The target is an exonuclease from Fervidicoccus.

Target sequence: MKVVIGLHDVSSTSRLTDFLRTLFAFDIRVDLVVLSRVTGAAAQYGLPEASKLLFKRGVSFLILQDIGDYREIFSNYKIIQYSASKGRPISKMREIGMEPERENVLLLFSGSDAGFTSGEIIEGAVVIRLPEAPRELPPESALSLVLHMLSEKGE

Starting binder: MTKEEVEKLIEKVEELFPDASDLEKRILEFLRRHSEKYPKALEVLEEIVKNGEKSIKGVINAQV

The predicted pose of the binder on its target:
Amino acid sequence: MKVVIGLHDVSSTSRLTDFLRTLFAFDIRVDLVVLSRVTGAAAQYGLPEASKLLFKRGVSFLILQDIGDYREIFSNYKIIQYSASKGRPISKMREIGMEPERENVLLLFSGSDAGFTSGEIIEGAVVIRLPEAPRELPPESALSLVLHMLSEKGE
Amino acid sequence: MTKEEVEKLIEKVEELFPDASDLEKRILEFLRRHSEKYPKALEVLEEIVKNGEKSIKGVINAQV
């Protein structure tokens, strides 16, 4: 199973770096990190720091301009997006027909406080949320919950 | 770069790296189609070809 982690629409340096530090706090092999629509302070100051963090972990990264570029590159991946407002509530990955360690997966999170807009839902993606979190989470928090679900066998 | 110049560049890269991974091949095809959006990635590909580098991983990591 290959695991690709995406963060879309981030303008805060600390949000970008906290997301990556959170990712690397987990004992999970990440095959690629994708950052899309990186603007403002995140672009000026965050990307150099992100590059250092990723280099230290031996993880490659790809920068995309916008959401529309994901489907074409990751057409053979299961794409999972976290959205409190648009996601299907799940507690286990099996609820979306995914068995751990069987599929190549892209886990995609919004760096925006408002979460993904309707136009940012990738065609064919499974959109999920945690039922106990009815409002949008910071992306590093949503990441933690999804990584936890992904790591638990049968859950 | 013109569409023709991009096409020739991508073809050259594909010839130089026949062992590229499936993801790397998808990224190259993506750049072929969307070259106007990613001029920095094309500059890196040109340097890879010019310098005889052994991997296209630089395109993935050099967009910063």

All structures and effects described here come from a predictive model, not from measurement, and real binding may differ.

## Variant 1

Binder R33 forms a salt bridge with target E72, and binder Q63 hydrogen-bonds to the backbone of target I63. What does R33N+Q63I do?

Prediction: Essentially no change, so the starting design remains the current lead. N33 hydrogen-bonds to E72 and the new isoleucine rests on target L62, perhaps offsetting what is lost.

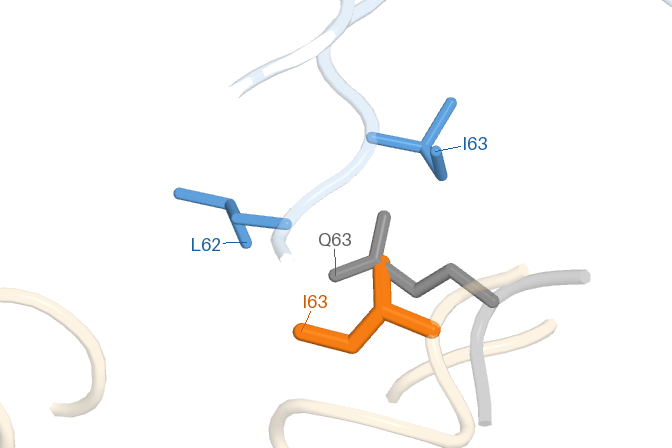
Q63I beside target L62 and I63, with the old side chain gray, the new one orange and target residues blue. Throughout, dashed lines are the polar contacts of just the one model drawn; the discussion ignores those that don't recur across predictions.

## Variant 2

Binder F30 lies against target L64, D69, E72 and I73. Binder N61 contacts target S60 and F61, and binder V64 meets target L47, F61 and I63. How does F30Y+N61A+V64A fare?

Prediction: It is expected to be a weaker binder. The model cannot place it reliably, so the cause is unclear.

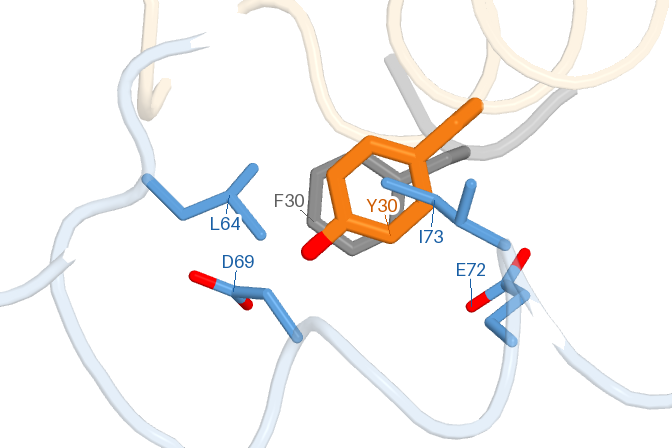
F30Y with target L64, D69, E72 and I73.

## Variant 3

Binder R26 hydrogen-bonds to target S75, and binder H34 to target E72. With F30 also changing again, what follows from R26E+F30Y+H34K?

Prediction: A predicted loss, again without a dependable bound structure. F30Y is common to both setbacks but is never tested alone.

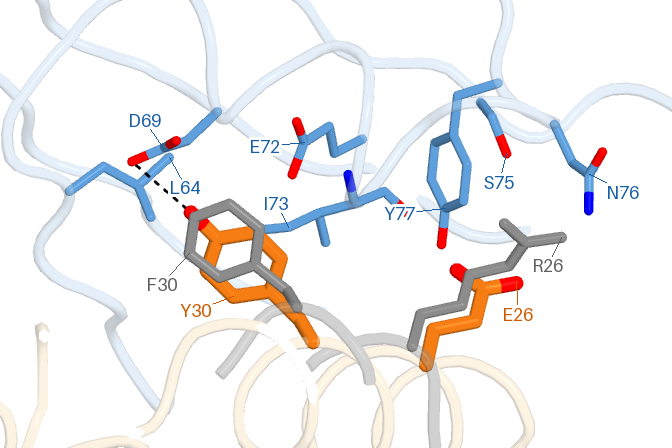
F30Y and R26E near target D69, E72, I73 and N76.

## Variant 4

Binder I27 rests on target L62, while binder N61 hydrogen-bonds to the backbone of target F61. What about I27L+N61F?

Prediction: Binding is expected to stay similar, and the current lead stands. The binder shifts: L27 also reaches target I73, and the new phenylalanine meets target L62 while pairing backbones with target I63.

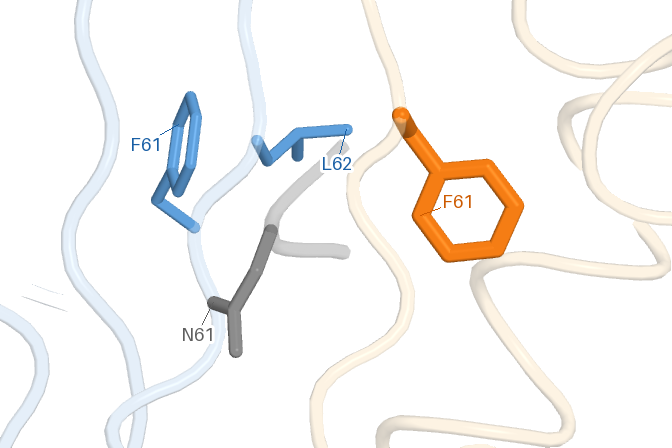
N61F near target F61 and L62, with the old binder laid onto the new pose.

## Variant 5

Binder E7, in helix 1, and L42, in helix 3, have no lasting contact with the target. Does E7D+L42I matter?

Prediction: A predicted gain makes this the current lead. Neither new residue engages the target, and although binder H34 now leans on target E72, the contacts hardly explain the result.

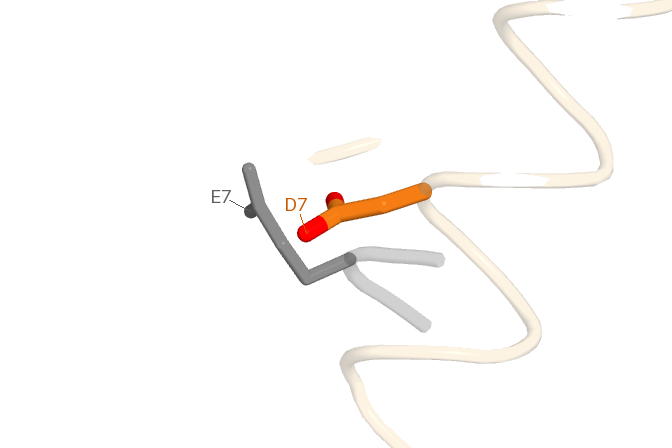
E7D, with no target residue close enough to draw.

## Variant 6

Binder Y38, just past helix 2, rests on target L64 and Q65 and hydrogen-bonds to D69 and the Q65 backbone. Binder F30 also touches L64 and D69. What does F30Y+Y38R bring?

Prediction: The predicted loss is large. Y30 hydrogen-bonds to D69 and R38 forms a salt bridge with it, but neither touches L64, and binder K37 loses Q65 and D69. Crowding one carboxylate with polar partners probably cannot replace that packing.

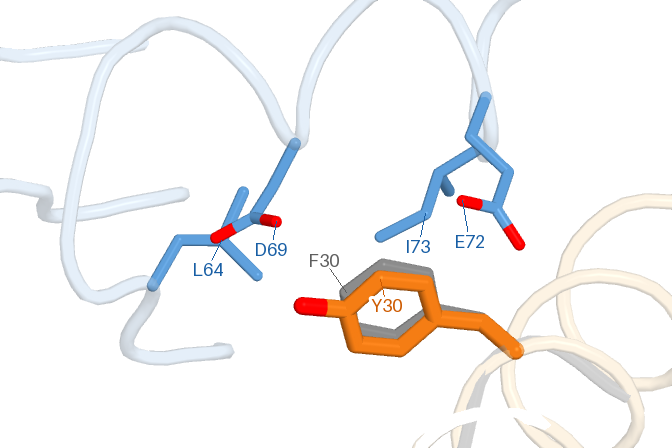
F30Y among target L64, D69, E72 and I73.

## Variant 7

Binder F30 and R33 both contact target E72, the arginine through a salt bridge. How does F30L+R33E compare?

Prediction: This is expected to be a much weaker binder. E33 puts negative charge beside E72, and the smaller L30 misses target L64. Repulsion and reduced packing may both contribute.

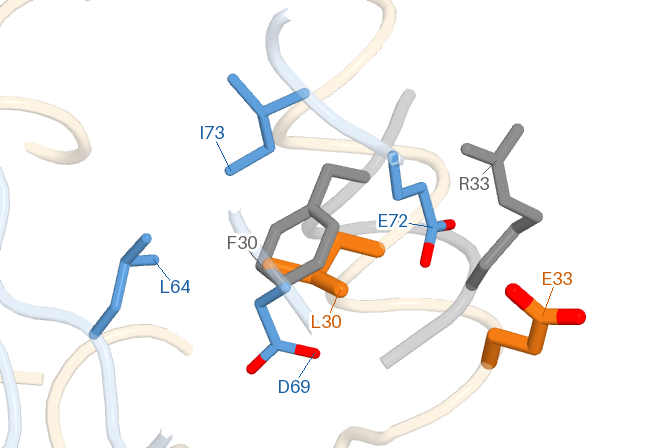
F30L and R33E facing target L64, D69, E72 and I73.

## Variant 8

Binder K37 contacts target Q65 and pairs with D69, binder A41 has no regular partner, and binder Q63 hydrogen-bonds to target I63's backbone. What happens with K37R+A41H+Q63I?

Prediction: A stronger binder is expected, and it becomes the current lead. R37 keeps the salt bridge and adds a hydrogen bond to Q65. H41 takes up the backbone bond to target I63, while the new isoleucine only grazes the target. The added bonding may help, though credit cannot be divided.

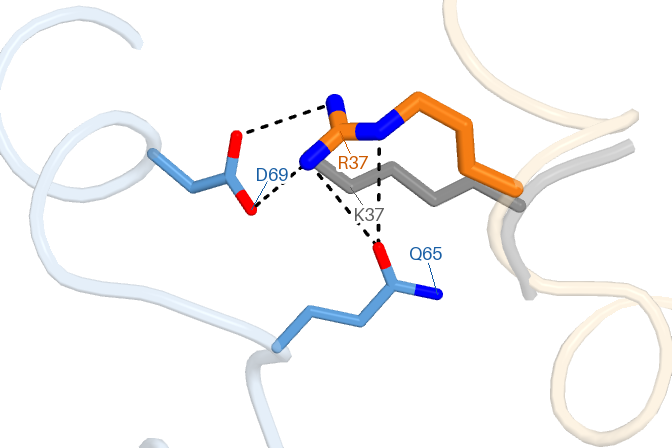
K37R with target Q65 and D69.

## Variant 9

Binder R37 bonds to target Q65 and D69, and binder I60, in helix 4, lies on target S60, F61 and L62. What is the effect of R37K+I60L?

Prediction: No appreciable change, so the current lead stays. K37 trades a Q65 hydrogen bond for a salt bridge to target D66, while L60 reaches target L32 and pairs backbones with L62. These changes may balance.

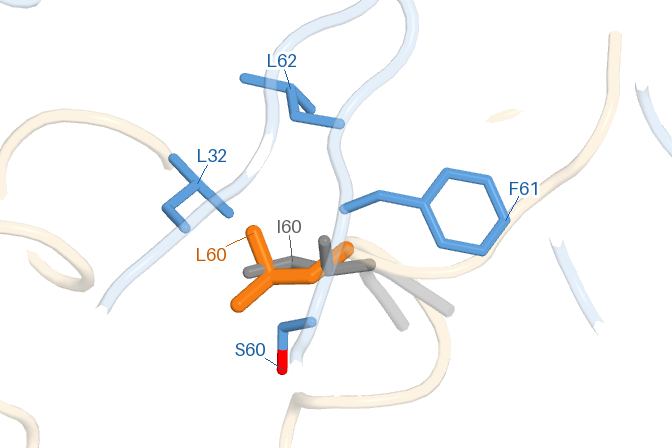
I60L beside target L32, S60, F61 and L62.

## Variant 10

Binder L23 sits against target L32 and F74, and binder H34 hydrogen-bonds to target E72. Where does L23G+H34F lead?

Prediction: To a large predicted loss, with no trustworthy placement. Glycine removes a hydrophobic side chain and may loosen helix 2, while phenylalanine cannot donate the hydrogen bond.

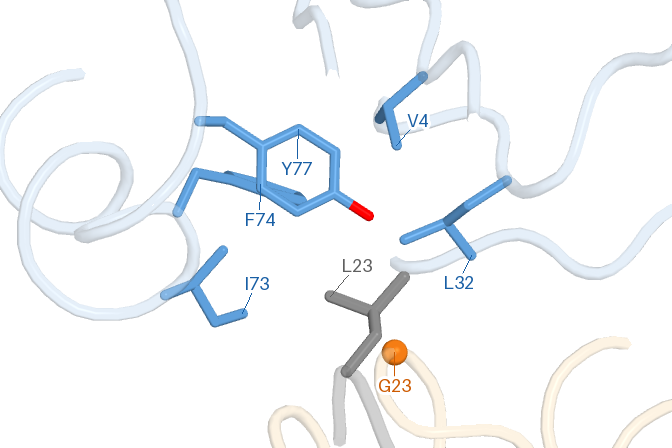
L23G near target L32, I73 and F74.

## Variant 11

Binder loop residues A20 and A62 lack stable target contacts, while binder I60 rests on target S60, F61 and L62. How does A20L+I60L+A62T perform?

Prediction: It brings a predicted gain and takes over as the current lead. L60 extends to target L32, and binder I63 now meets target L47, although binder H41 loses its bond to target I63. L20 stays clear and T62 only brushes the target. Better hydrophobic packing is plausible, but I60L brought no net gain in variant 9.

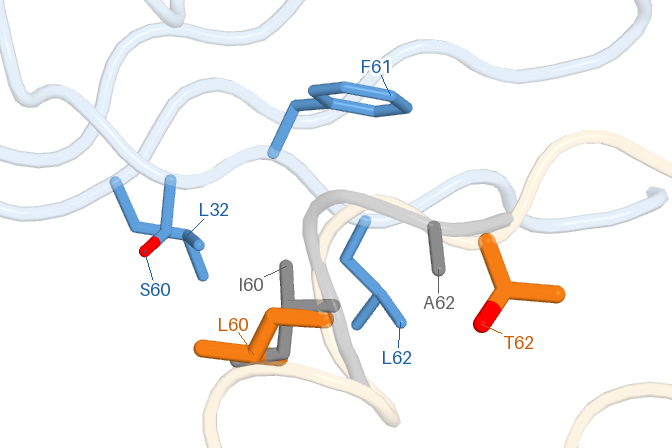
I60L and A62T near target L32, S60, F61 and L62.

## Variant 12

Binder D22 hydrogen-bonds to target N76, binder Y38 to target D69 and the Q65 backbone, and binder N61 to target F61's backbone. What does D22S+Y38L+N61Q do?

Prediction: A far weaker binder is expected. All those bonds disappear, which is the likely cost. S22 merely skims N76, L38 only leans on Q65, and Q61 on F61.

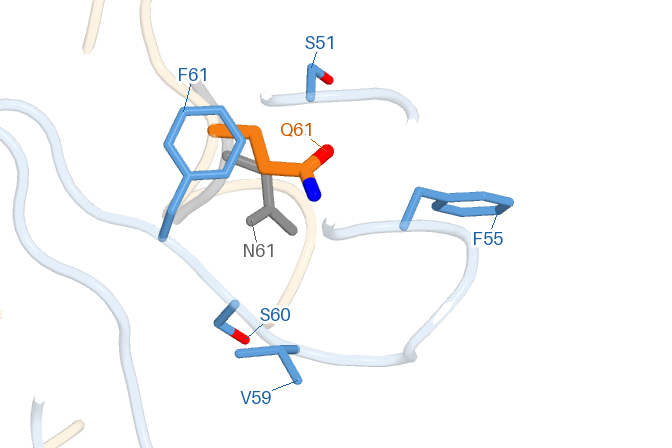
N61Q beside target S60 and F61.

## Variant 13

Binder E47 has no persistent target contact. Binder L60 lies on target L32, S60 and L62, and binder I63 on target L47 and F61. What comes of E47Q+L60I+I63A?

Prediction: The result is a predicted loss. Q47 stays away, and both I60 and A63 make only faint contact, suggesting that the binder's tail needs more reach.

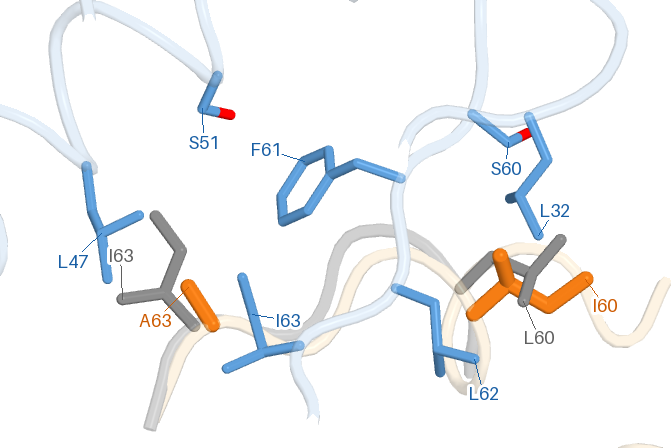
L60I and I63A near target L32, L47, F61 and L62.

## Variant 14

Binder L23 rests on target F74, and binder H41 grazes target L62 and I63. How does L23E+H41W turn out?

Prediction: It is expected to bind more weakly. E23 pairs with target K2 and hydrogen-bonds to Y77, while W41 covers target L62 and L64. However, binder D22, I27 and F30 lose target N76, L62 and L64 respectively, so the new contacts may come at helix 2's expense.

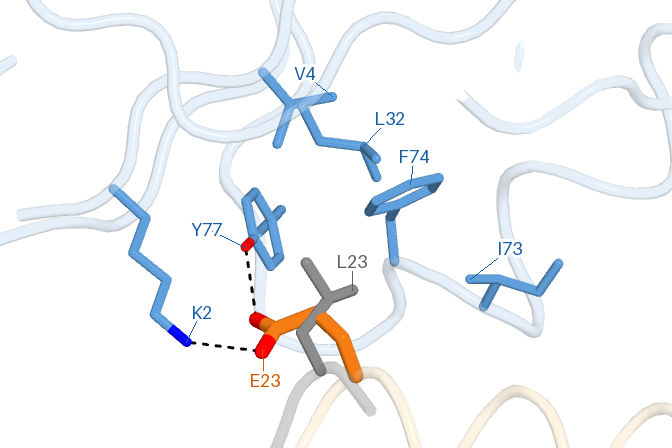
L23E with target K2, F74 and Y77.

## Variant 15

Binder R26 hydrogen-bonds to target S75 and N76, and binder I27 touches target L62. What changes with R26Y+I27L?

Prediction: This predicted gain becomes the current lead. Y26 lies on target I73 and N76, L27 keeps L62, and binder L23 also reaches I73. Covering this hydrophobic residue may outweigh losing the hydrogen bonds at binder positions 22 and 26 and F30's contact with target L64.

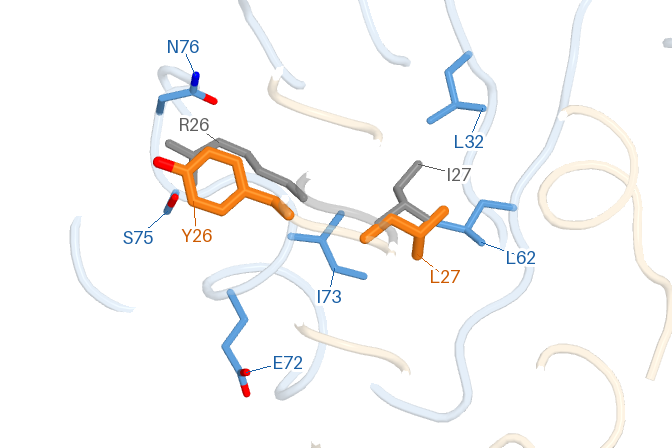
R26Y and I27L near target L62, I73 and N76.

## Variant 16

Binder D22 skims target N76, binder R37 bonds to target Q65 and D69, and binder L60 touches target S60. What about D22A+R37T+L60F?

Prediction: Expect a weaker binder. A22 remains marginal and F60 reaches target L32 and L62, but the short, neutral T37 only rests on Q65. Its lost hydrogen bonds and salt bridge are the likeliest cause.

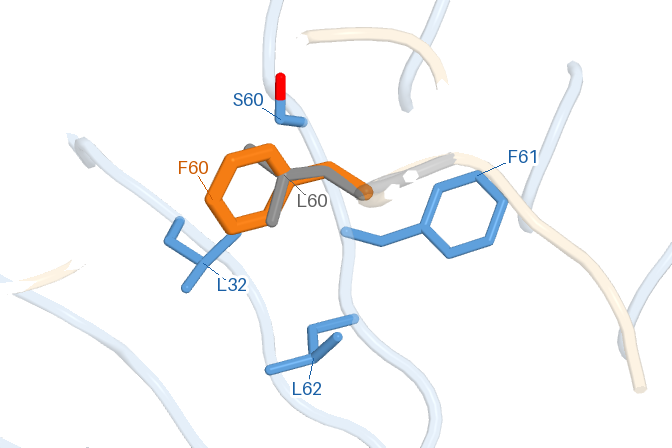
L60F beside target L32, S60, F61 and L62.

## Variant 17

Binder F30 lies on target D69, E72 and I73, binder R33 pairs with E72, and binder L60 meets target S60. How does F30M+R33K+L60R fare?

Prediction: A large predicted loss, and the binding arrangement is uncertain. Removing the ring or bringing charge to the hydrophobic strand could be responsible.

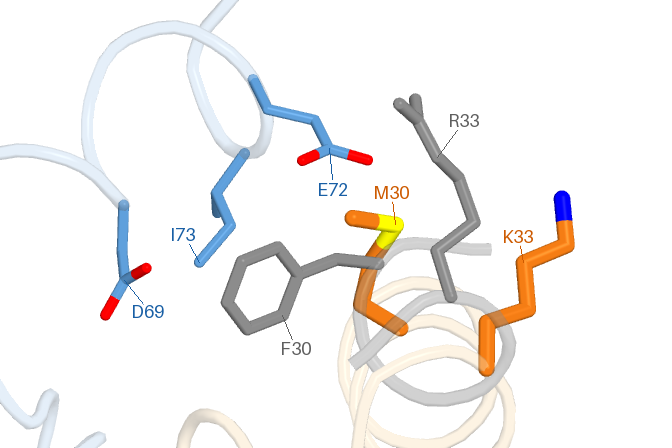
F30M and R33K near target D69, E72 and I73.

## Variant 18

Binder R37 bonds to target Q65 and D69, binder T62 brushes target F61 and I63, and binder I63 contacts target L47 and F61. What follows from R37K+T62A+I63L?

Prediction: Much weaker binding is expected. K37 adds target D66 but drops a Q65 hydrogen bond, A62 stays peripheral, and L63 misses L47. These modest changes only partly explain so large a loss.

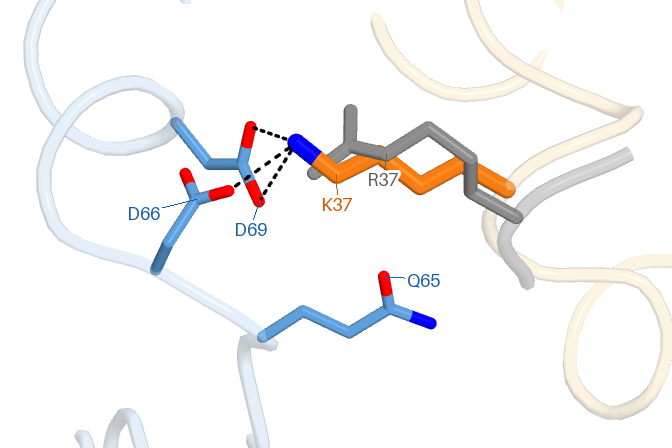
R37K with target Q65, D66 and D69.

## Variant 19

Binder R37 and I63 start with those same contacts, and binder loop residue G52 has no regular target partner. What does R37K+G52D+I63P do?

Prediction: The model gives a large predicted loss. K37 keeps D69 but lacks arginine's extra bond to Q65, D52 stays clear, and P63 loses L47 and F61. Lost tail packing may matter, as may restricting a flexible glycine loop.

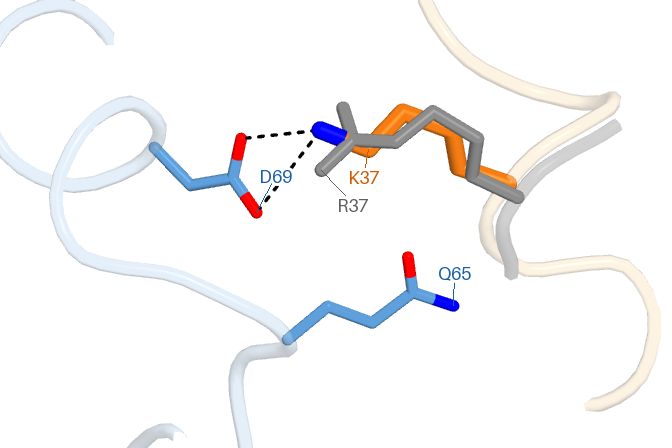
R37K beside target Q65 and D69.

## What the predictions favor

The best design is variant 15, which is expected to be a much stronger binder than the start and has a confidently modelled interface. It carries E7D+A20L+R26Y+I27L+K37R+A41H+L42I+I60L+A62T+Q63I.

Final binder: MTKEEVDKLIEKVEELFPDLSDLEKYLLEFLRRHSERYPKHIEVLEEIVKNGEKSIKGVLNTIV

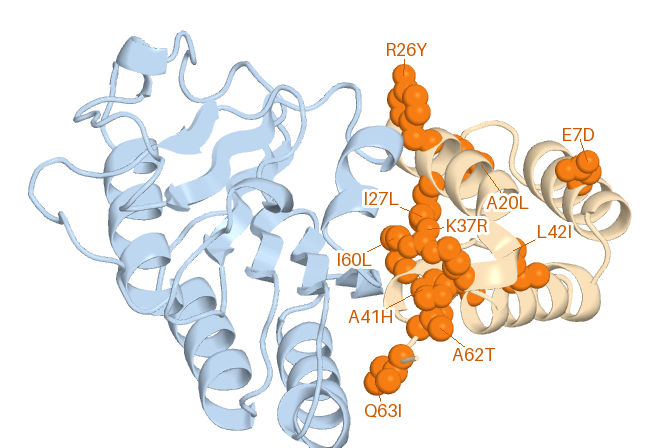
The final complex, target pale blue and binder pale orange, with side chains that differ from the start as orange spheres.

The predictions favor a hydrophobic and aromatic face on binder helix 2, with L23, Y26, L27 and F30 covering target L62, I73 and F74. Further along, they favor positive charges and hydrogen-bond donors: binder R33 and H34 for target E72, and binder R37 and Y38 for target Q65 and D69. At the tail, binder L60 and N61 lie along target S60 and F61, while binder I63 reaches target L47 and F61.

Every variant replacing binder L23, F30 or Y38 gives a predicted loss. Negative charge facing target E72, a short neutral residue at binder position 37, and replacing binder I63 also look best avoided. Because mutations were always combined, these preferences for single positions remain inferences.